Biochemist: This site on an anti-sigma factor antagonist from Streptomycetaceae mixes acidic loops, arginine-rich helix and exposed hydrophobic side chains. How does a 90-residue minibinder cover the greasy parts without stranding the charges beside them?

The target is: MLMDWLRVSSHRHEGWTVVEVSGELDVATRNQLGDHLEEVIAERTPARVVLDMSGLDFCDASGLSVLVAAHHAAKGRQGQLRLVCPQRRIRRLLHITELSDVMPVFDTVAQATAAVKDREEEVLQPWPGLQSEVTS

The starting binder is: SSSAKEIIKEIAKELEDDDDDDEDVLKKAKEMLKYLRALAKDPSDENRRKAGRKMEKYLDSLNDDILRLIYRLFFIILQLMKKKKKKKKR

The predicted pose of the binder on its target:
Amino acid sequence: MLMDWLRVSSHRHEGWTVVEVSGELDVATRNQLGDHLEEVIAERTPARVVLDMSGLDFCDASGLSVLVAAHHAAKGRQGQLRLVCPQRRIRRLLHITELSDVMPVFDTVAQATAAVKDREEEVLQPWPGLQSEVTS
Amino acid sequence: SSSAKEIIKEIAKELEDDDDDDEDVLKKAKEMLKYLRALAKDPSDENRRKAGRKMEKYLDSLNDDILRLIYRLFFIILQLMKKKKKKKKR
């Protein structure tokens, strides 16, 4: 009855699987999302997944840990995990944890499914000070 | 040594090296570390939830440098708990 602090559903849109999540994402609820993401990522190659986080009322770093695993799983399926996150506080969390450097973040599903993805891999190094030094 | 110990040292240095000891910043950082210490000692779901909520509470209250270090520590603690669940005899 009130055990569903997190709701997860998915559908196909424009060649992407859109996973919608709402409620609270934390240590108690993250496995529901993680299991669902694992399932949709395993269904296709390339695994093109958009996680729509716009329905989340709360998210902490413990909840975000499932996104790291999903990101790697999607890449292992020659695909990508994109995030839709219009909430300012959750975007700040994504920035502080550096997840927004790895997973593209958009304001809407329409933006996430329309964006050209192959450019993002070539400009995923926005921190020149973190680049490799001259070693040879 | 563990990456957690090095991060804790960096946090302490960042708080000491911050010009004009900002007492409000120090108090908030100590509070967050208190919850992370409790989580490291007792990695229950209750303590994970408490730490996560405390960390989110101060998300807008500290600068990025301090927050990044504290969140890295939180993530390391969470990862160590995953490894303990997979411990096998051999």

Structural biologist: We can compare each change with the working design, the best binder so far. All structures and effects here come from a computed appraisal of the interface, not from measurement.

Biochemist: How do R53L and F74N together affect affinity?

Structural biologist: Predicted affinity falls sharply. Binder Arg53 forms salt bridges with target Glu24 and Asp26 and rests on target Phe58, while binder Phe74 covers target Ala61. Leucine gives up the charge and asparagine the ring. The variant cannot be placed reliably, and either change could be responsible.

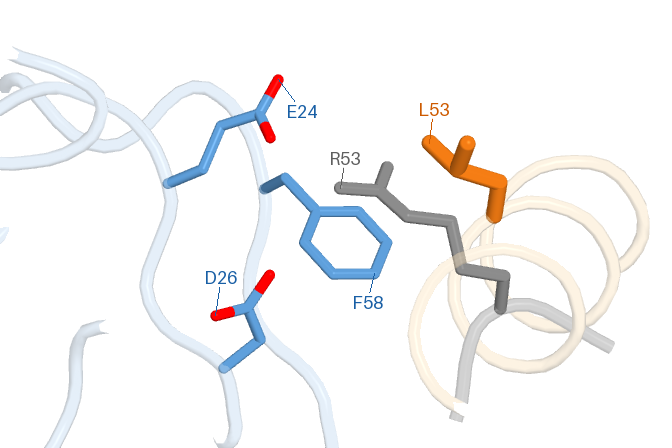
R53L beside target Glu24, Asp26 and Phe58, with the old side chain gray, the new one orange and target residues blue. These views use one predicted model apiece and draw its polar contacts as dashes; a bond that most other predictions lack is treated as absent in the text.

Biochemist: Would L59F be worth keeping?

Structural biologist: Not especially; predicted binding barely changes, so leucine stays. From the binder's third helix, Leu59 touches target Arg92 and Leu93. Phenylalanine also reaches target Arg89 and Ile96, but binder Arg49 and Arg53 lose salt bridges to the acidic loop, which may cancel the gain.

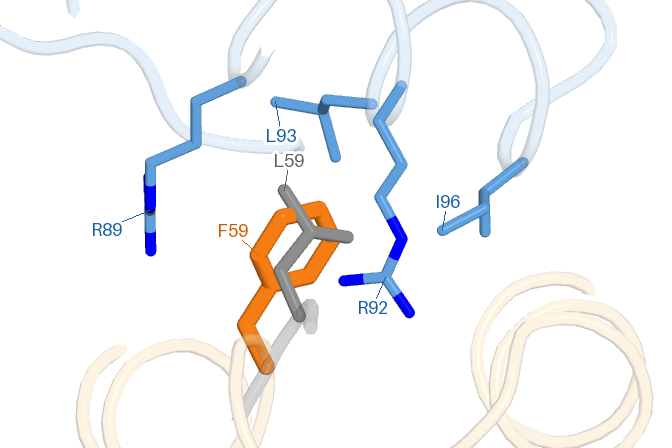
L59F among target Arg89, Arg92, Leu93 and Ile96.

Biochemist: What is the effect of R68Y?

Structural biologist: Negative, as modelled. Arg68, in the binder's fourth helix, hydrogen-bonds to target His95 and pairs with target Glu98. Tyrosine cannot supply that charge pairing, though without a dependable pose its own contacts are unknown.

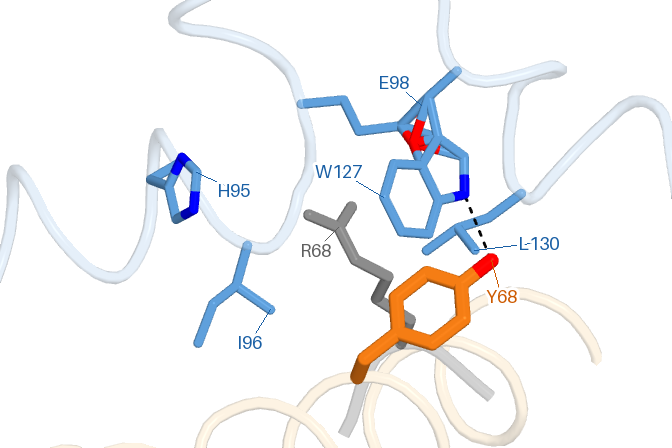
R68Y with target His95, Ile96, Glu98 and Trp127.

Biochemist: How does D45Q with F74L compare with the working design?

Structural biologist: It probably underperforms. Binder Asp45 only grazes target Val27, and binder Phe74 lies against target Ala61. The pair removes a charge and an aromatic face, but no convincing complex emerges to show which matters.

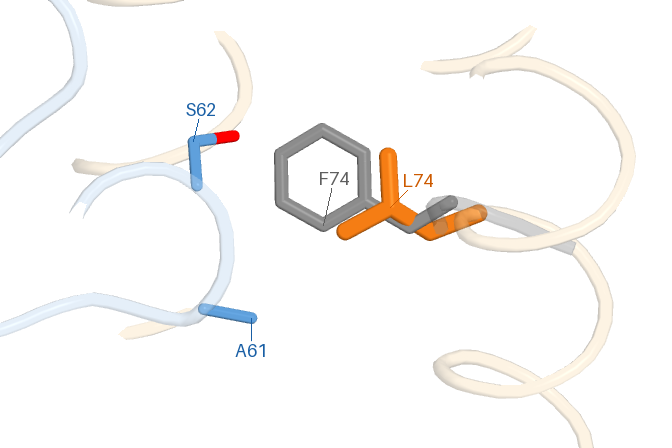
F74L near target Ala61 and Ser62.

Biochemist: What does L67I do to affinity?

Structural biologist: Computed affinity drops steeply. Binder Leu67 sits against target Ile96, and with isoleucine the binding arrangement becomes uncertain. The two are equally large, so shape is the likely issue: isoleucine branches next to the backbone and suits a helix less well.

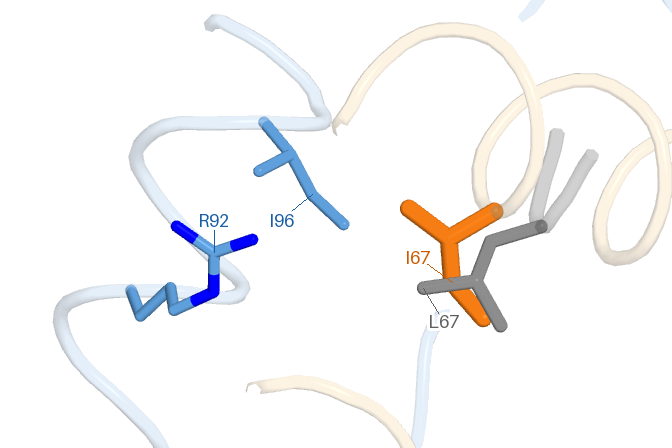
L67I beside target Arg92 and Ile96.

Biochemist: Is R53V worth adopting?

Structural biologist: No, predicted binding declines greatly, and no trustworthy pose remains. Short, neutral valine cannot reproduce arginine's bridges to target Glu24 and Asp26. Leucine was also in a losing variant here, which suggests that hydrophobicity cannot replace a long, positive side chain.

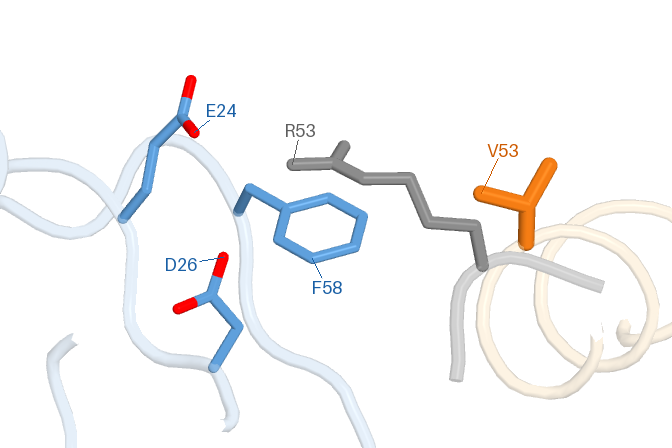
R53V with target Glu24, Asp26 and Phe58.

Biochemist: And the effect of E56F, briefly?

Structural biologist: Strongly positive in the prediction, so it enters the working design. Glu56, in the binder's third helix, touches target Phe58 and forms a salt bridge with target Arg89. Phenylalanine nestles among target Phe58, Cys59, Arg89 and Ile90. Covering this largely nonpolar patch apparently outweighs losing salt bridges here and elsewhere.

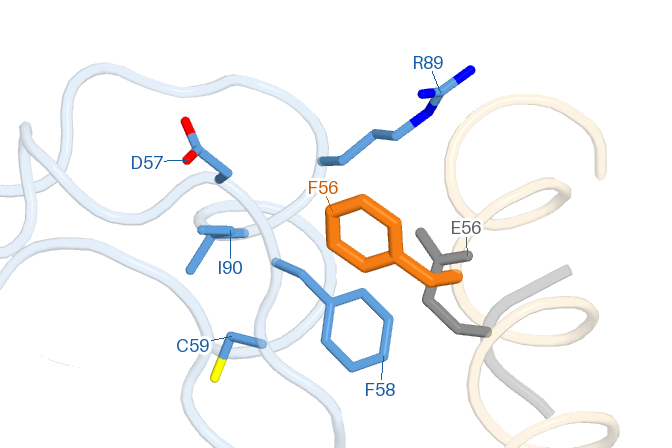
E56F among target Phe58, Cys59, Arg89 and Ile90.

Biochemist: How does F74M fare against that design?

Structural biologist: It probably does worse. Binder Phe74 has no persistent target contact at this stage, and methionine only brushes target Ala61, so local contacts explain little. The cost may be indirect: binder Asp60 loses its bridge to target Arg88, and binder Arg68 leaves target Trp127.

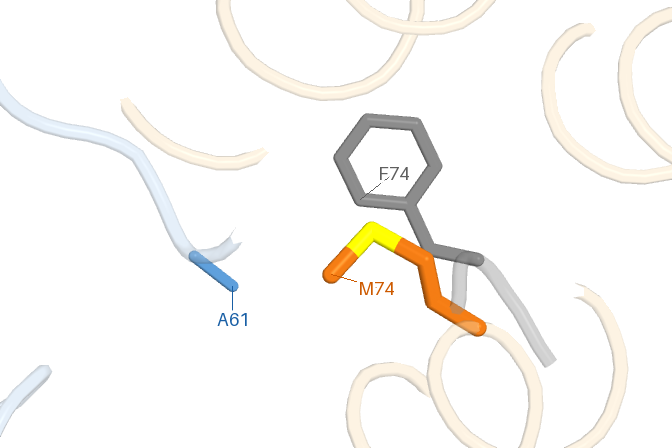
F74M near target Ala61.

Biochemist: What happens to affinity with F56Y and R68F?

Structural biologist: It is predicted to decrease. Binder Tyr56 keeps most of the ring's neighbours but loses target Ile90. Binder Arg68 now hydrogen-bonds to the backbone of target Ile96 and leans on target Trp127, whereas phenylalanine merely skims that isoleucine. Either loss could account for the result.

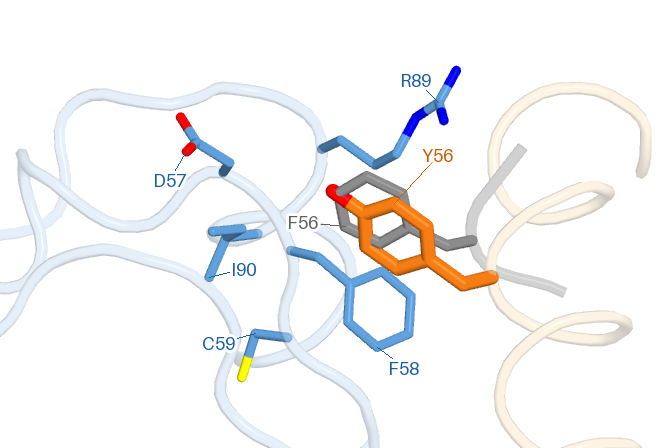
F56Y among target Phe58, Cys59, Arg89 and Ile90.

Biochemist: Would L78F be worth keeping?

Structural biologist: No, modelled binding declines. At this position in the binder's fourth helix, both side chains scarcely reach target Ser62. The extra bulk seems to buy nothing, while binder Asp60 and Arg68 lose their packing against target Arg89 and Trp127, respectively.

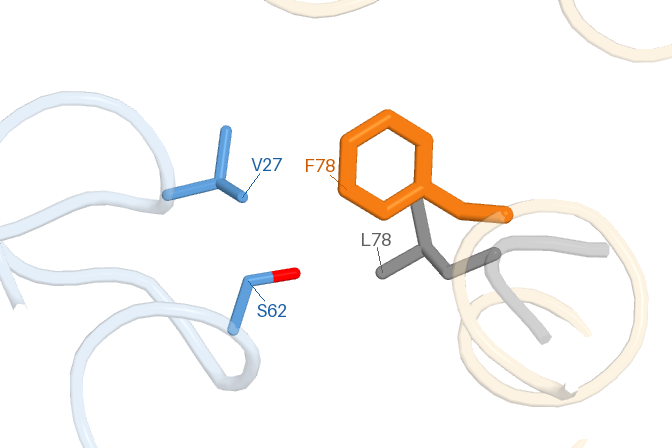
L78F near target Val27 and Ser62.

Biochemist: Your verdict on L59Q?

Structural biologist: Negative, by prediction. Binder Leu59 lies against target Arg89 and Leu93. Glutamine trades that packing for a hydrogen bond to the same arginine's backbone. An amide must shed water to make such a bond, so it may not repay the lost hydrophobic contact.

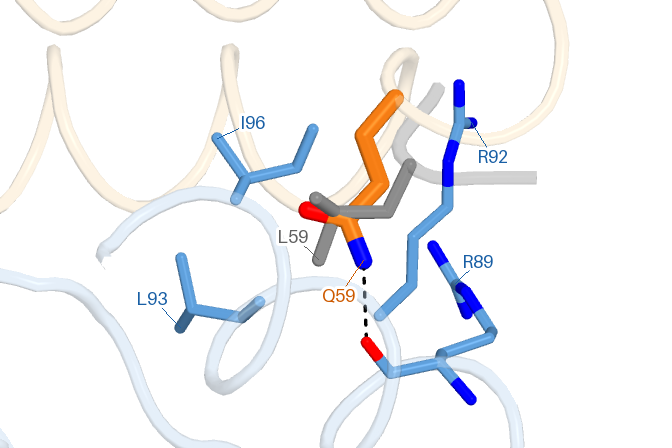
L59Q with target Arg89, Arg92, Leu93 and Ile96.

Biochemist: How do L59F and L62K together compare with the working design?

Structural biologist: They probably fall far short, with no reliable placement on the target. Binder Leu62, in the loop between the contacting helices, offers a backbone hydrogen bond to target Arg92. Lysine might repel that arginine or unsettle the loop. L59F alone was neutral, but before E56F, so neither change is cleared.

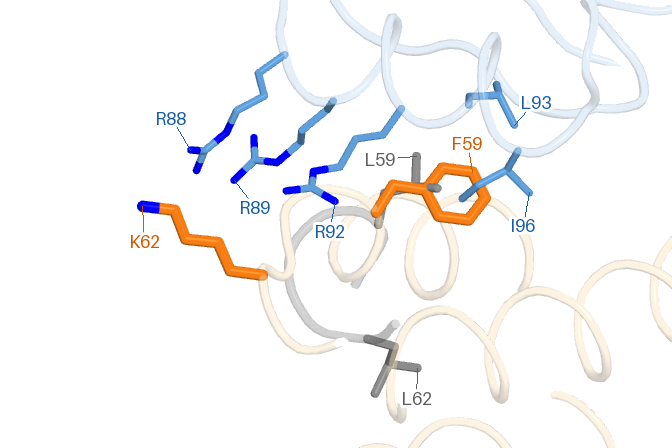
L59F and L62K near target Arg88, Arg89, Arg92 and Leu93.

Biochemist: How does R68Y affect affinity in the present background?

Structural biologist: Expected affinity decreases. Tyrosine keeps contact with target Trp127 but loses arginine's packing and hydrogen bond at target Ile96. Every aromatic tried here belongs to a losing variant, suggesting that a flexible hydrogen-bond donor fits better.

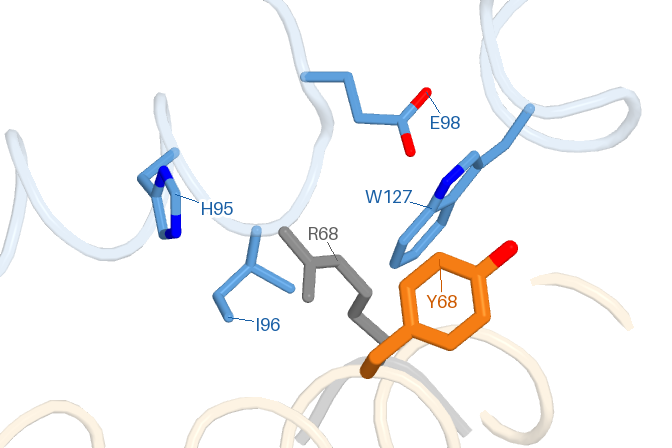
R68Y beside target His95, Ile96, Glu98 and Trp127.

Biochemist: Should Y71L be adopted?

Structural biologist: No, computed binding weakens. Tyr71, in the binder's fourth helix, spans target Ala61, Leu93, Ile96 and Trp127. Leucine retains only the isoleucine and appears too small for so broad a hydrophobic surface.

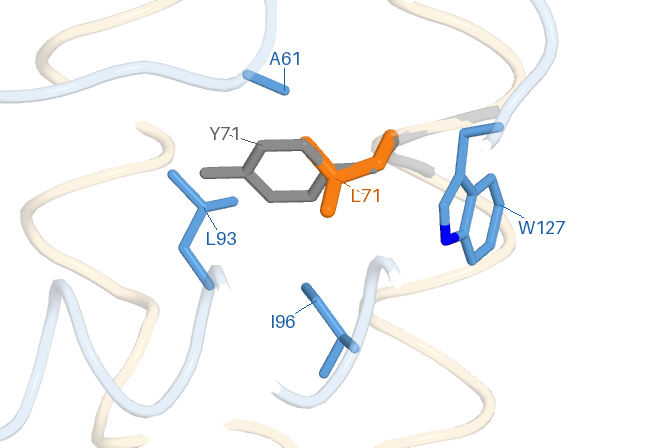
Y71L among target Ala61, Leu93, Ile96 and Trp127.

Biochemist: What is the effect of L59Y?

Structural biologist: Negative, as predicted. Tyrosine hydrogen-bonds to the backbone of target Arg89 and reaches target Ile96, but gives up target Leu93. Binder Phe56 also loses target Ile90, so the larger side chain may disturb its neighbour's fit.

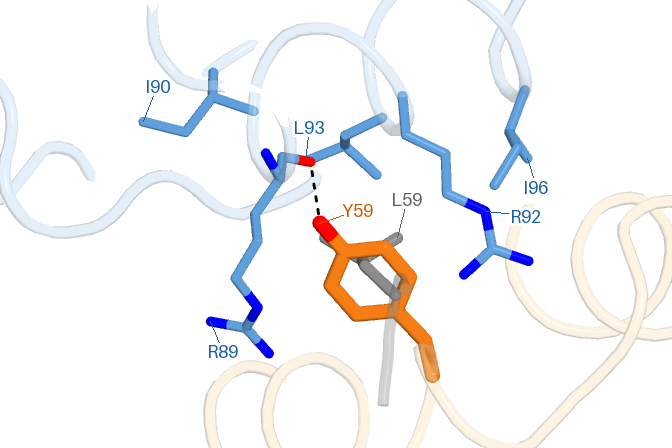
L59Y with target Arg89, Ile90, Arg92, Leu93 and Ile96.

Biochemist: How does R48F measure up?

Structural biologist: It probably outperforms the working design, and it is carried forward. Arg48, in the binder's third helix, touches target Val27; phenylalanine keeps that contact and adds target Ser62. Binder Arg53 also regains its bridge to target Asp26. A neutral ring plausibly suits the valine better, and it removes a charge that lay near target Arg30 in the starting complex.

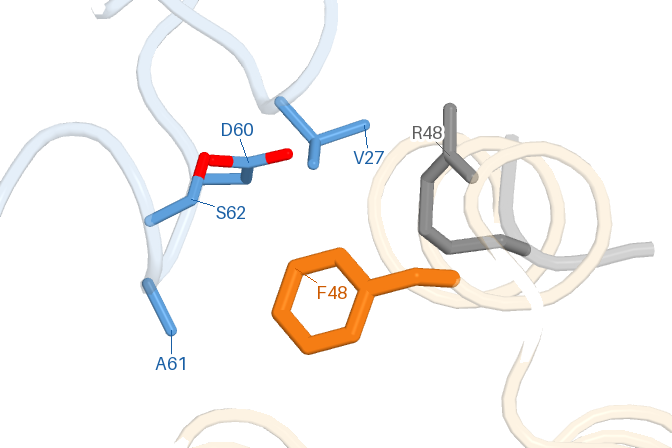
R48F beside target Val27, Asp60, Ala61 and Ser62.

Biochemist: What do L62F and L78F together do to affinity?

Structural biologist: Predicted affinity increases, and both join the working design. Binder Phe62 preserves the backbone bond to target Arg92. Binder Leu78 now touches target Ala61 and Ser62, while its replacement spreads over target Arg30, Ser62 and Ser65, although binder Tyr71 loses some packing. L78F alone was unfavorable before R48F, so this step may owe its gain to L62F, the new background or the combination.

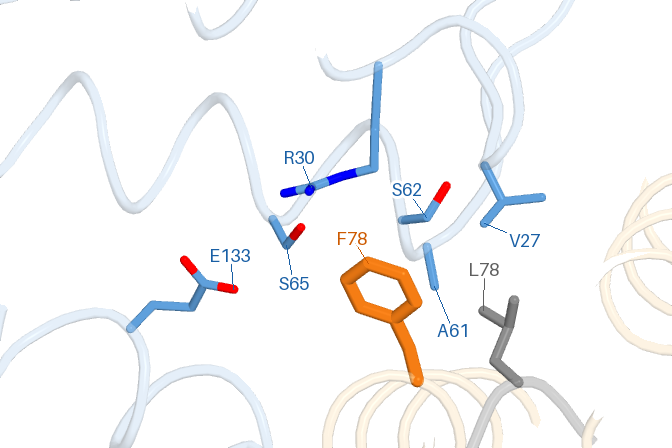
L78F with target Arg30, Ala61, Ser62 and Ser65.

Biochemist: Would F74N be worth keeping on its own?

Structural biologist: No, modelled binding declines. Asparagine still touches target Ala61 and adds a hydrogen bond to its backbone, but binder Phe48 loses contact with target Asp60. No replacement here has been part of an improvement, so the ring may help support the surrounding interface.

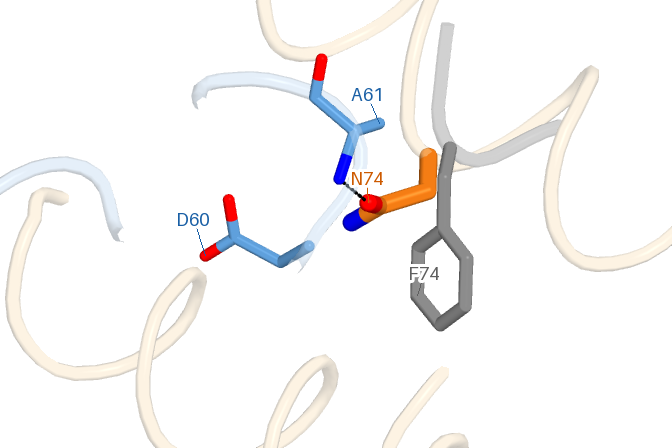
F74N near target Asp60 and Ala61.

Biochemist: And F62D, in brief?

Structural biologist: Strongly negative in the prediction. Aspartate might seem a natural partner for target Arg92, yet it hardly reaches it, and this position's backbone hydrogen bond disappears. Farther off, binder Phe48 loses target Asp60 and Ser62. A hydrophobic side chain may be needed to hold the loop and helices in register, which would also fit the lysine result.

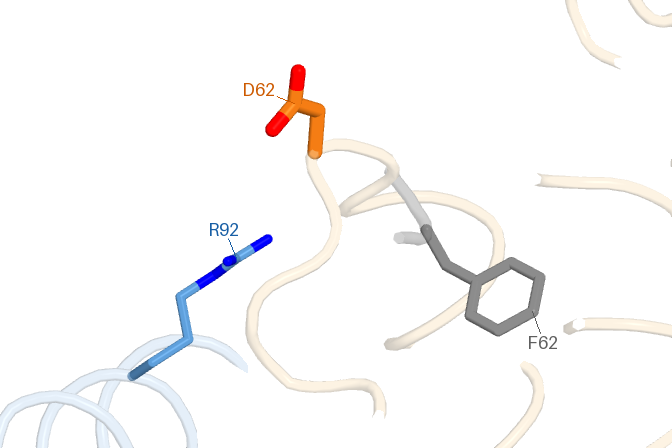
F62D beside target Arg92, with the old binder laid onto the new pose.

Biochemist: Which design comes out best overall?

Structural biologist: The one carrying R48F, E56F, L62F and L78F. It is predicted to bind far better than the start, with a confidently modelled interface.

Its sequence is: SSSAKEIIKEIAKELEDDDDDDEDVLKKAKEMLKYLRALAKDPSDENFRKAGRKMFKYLDSFNDDILRLIYRLFFIIFQLMKKKKKKKKR

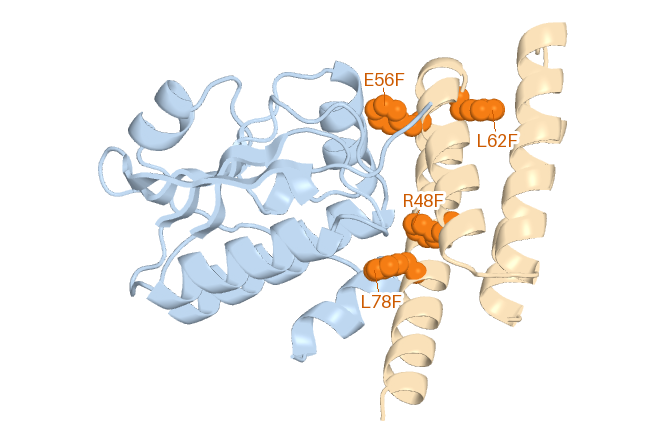
The whole final complex, with the target pale blue, the binder pale orange and side chains that differ from the start as orange spheres.

Biochemist: So what does this target want from a binder?

Structural biologist: The predictions favor a hydrophobic face with matched charges around it. The clearest preferences are phenylalanine at binder position 56, against target Phe58, Arg89 and Ile90, and at binder position 48, over target Val27 and Ser62. Binder Leu59, Leu67 and Tyr71 cover the target's Leu93 and Ile96 patch, while binder Phe74, Phe75 and Phe78 line the helix bearing target Ala61. Support for binder Phe62 and Phe78 comes only as a pair.

Among polar contacts, they favor binder Arg53 facing target Glu24 and Asp26, and binder Arg68 beside target Ile96. Binder Asp60 and Asp64 pair with target Arg88 and Arg92, though no step tests them.

They disfavor charge at binder position 62, polar groups at 59, branching next to the backbone at 53 or 67, aromatics at 68, and giving up the rings at 71 or 74. In these models, a new hydrogen bond does not make up for lost packing.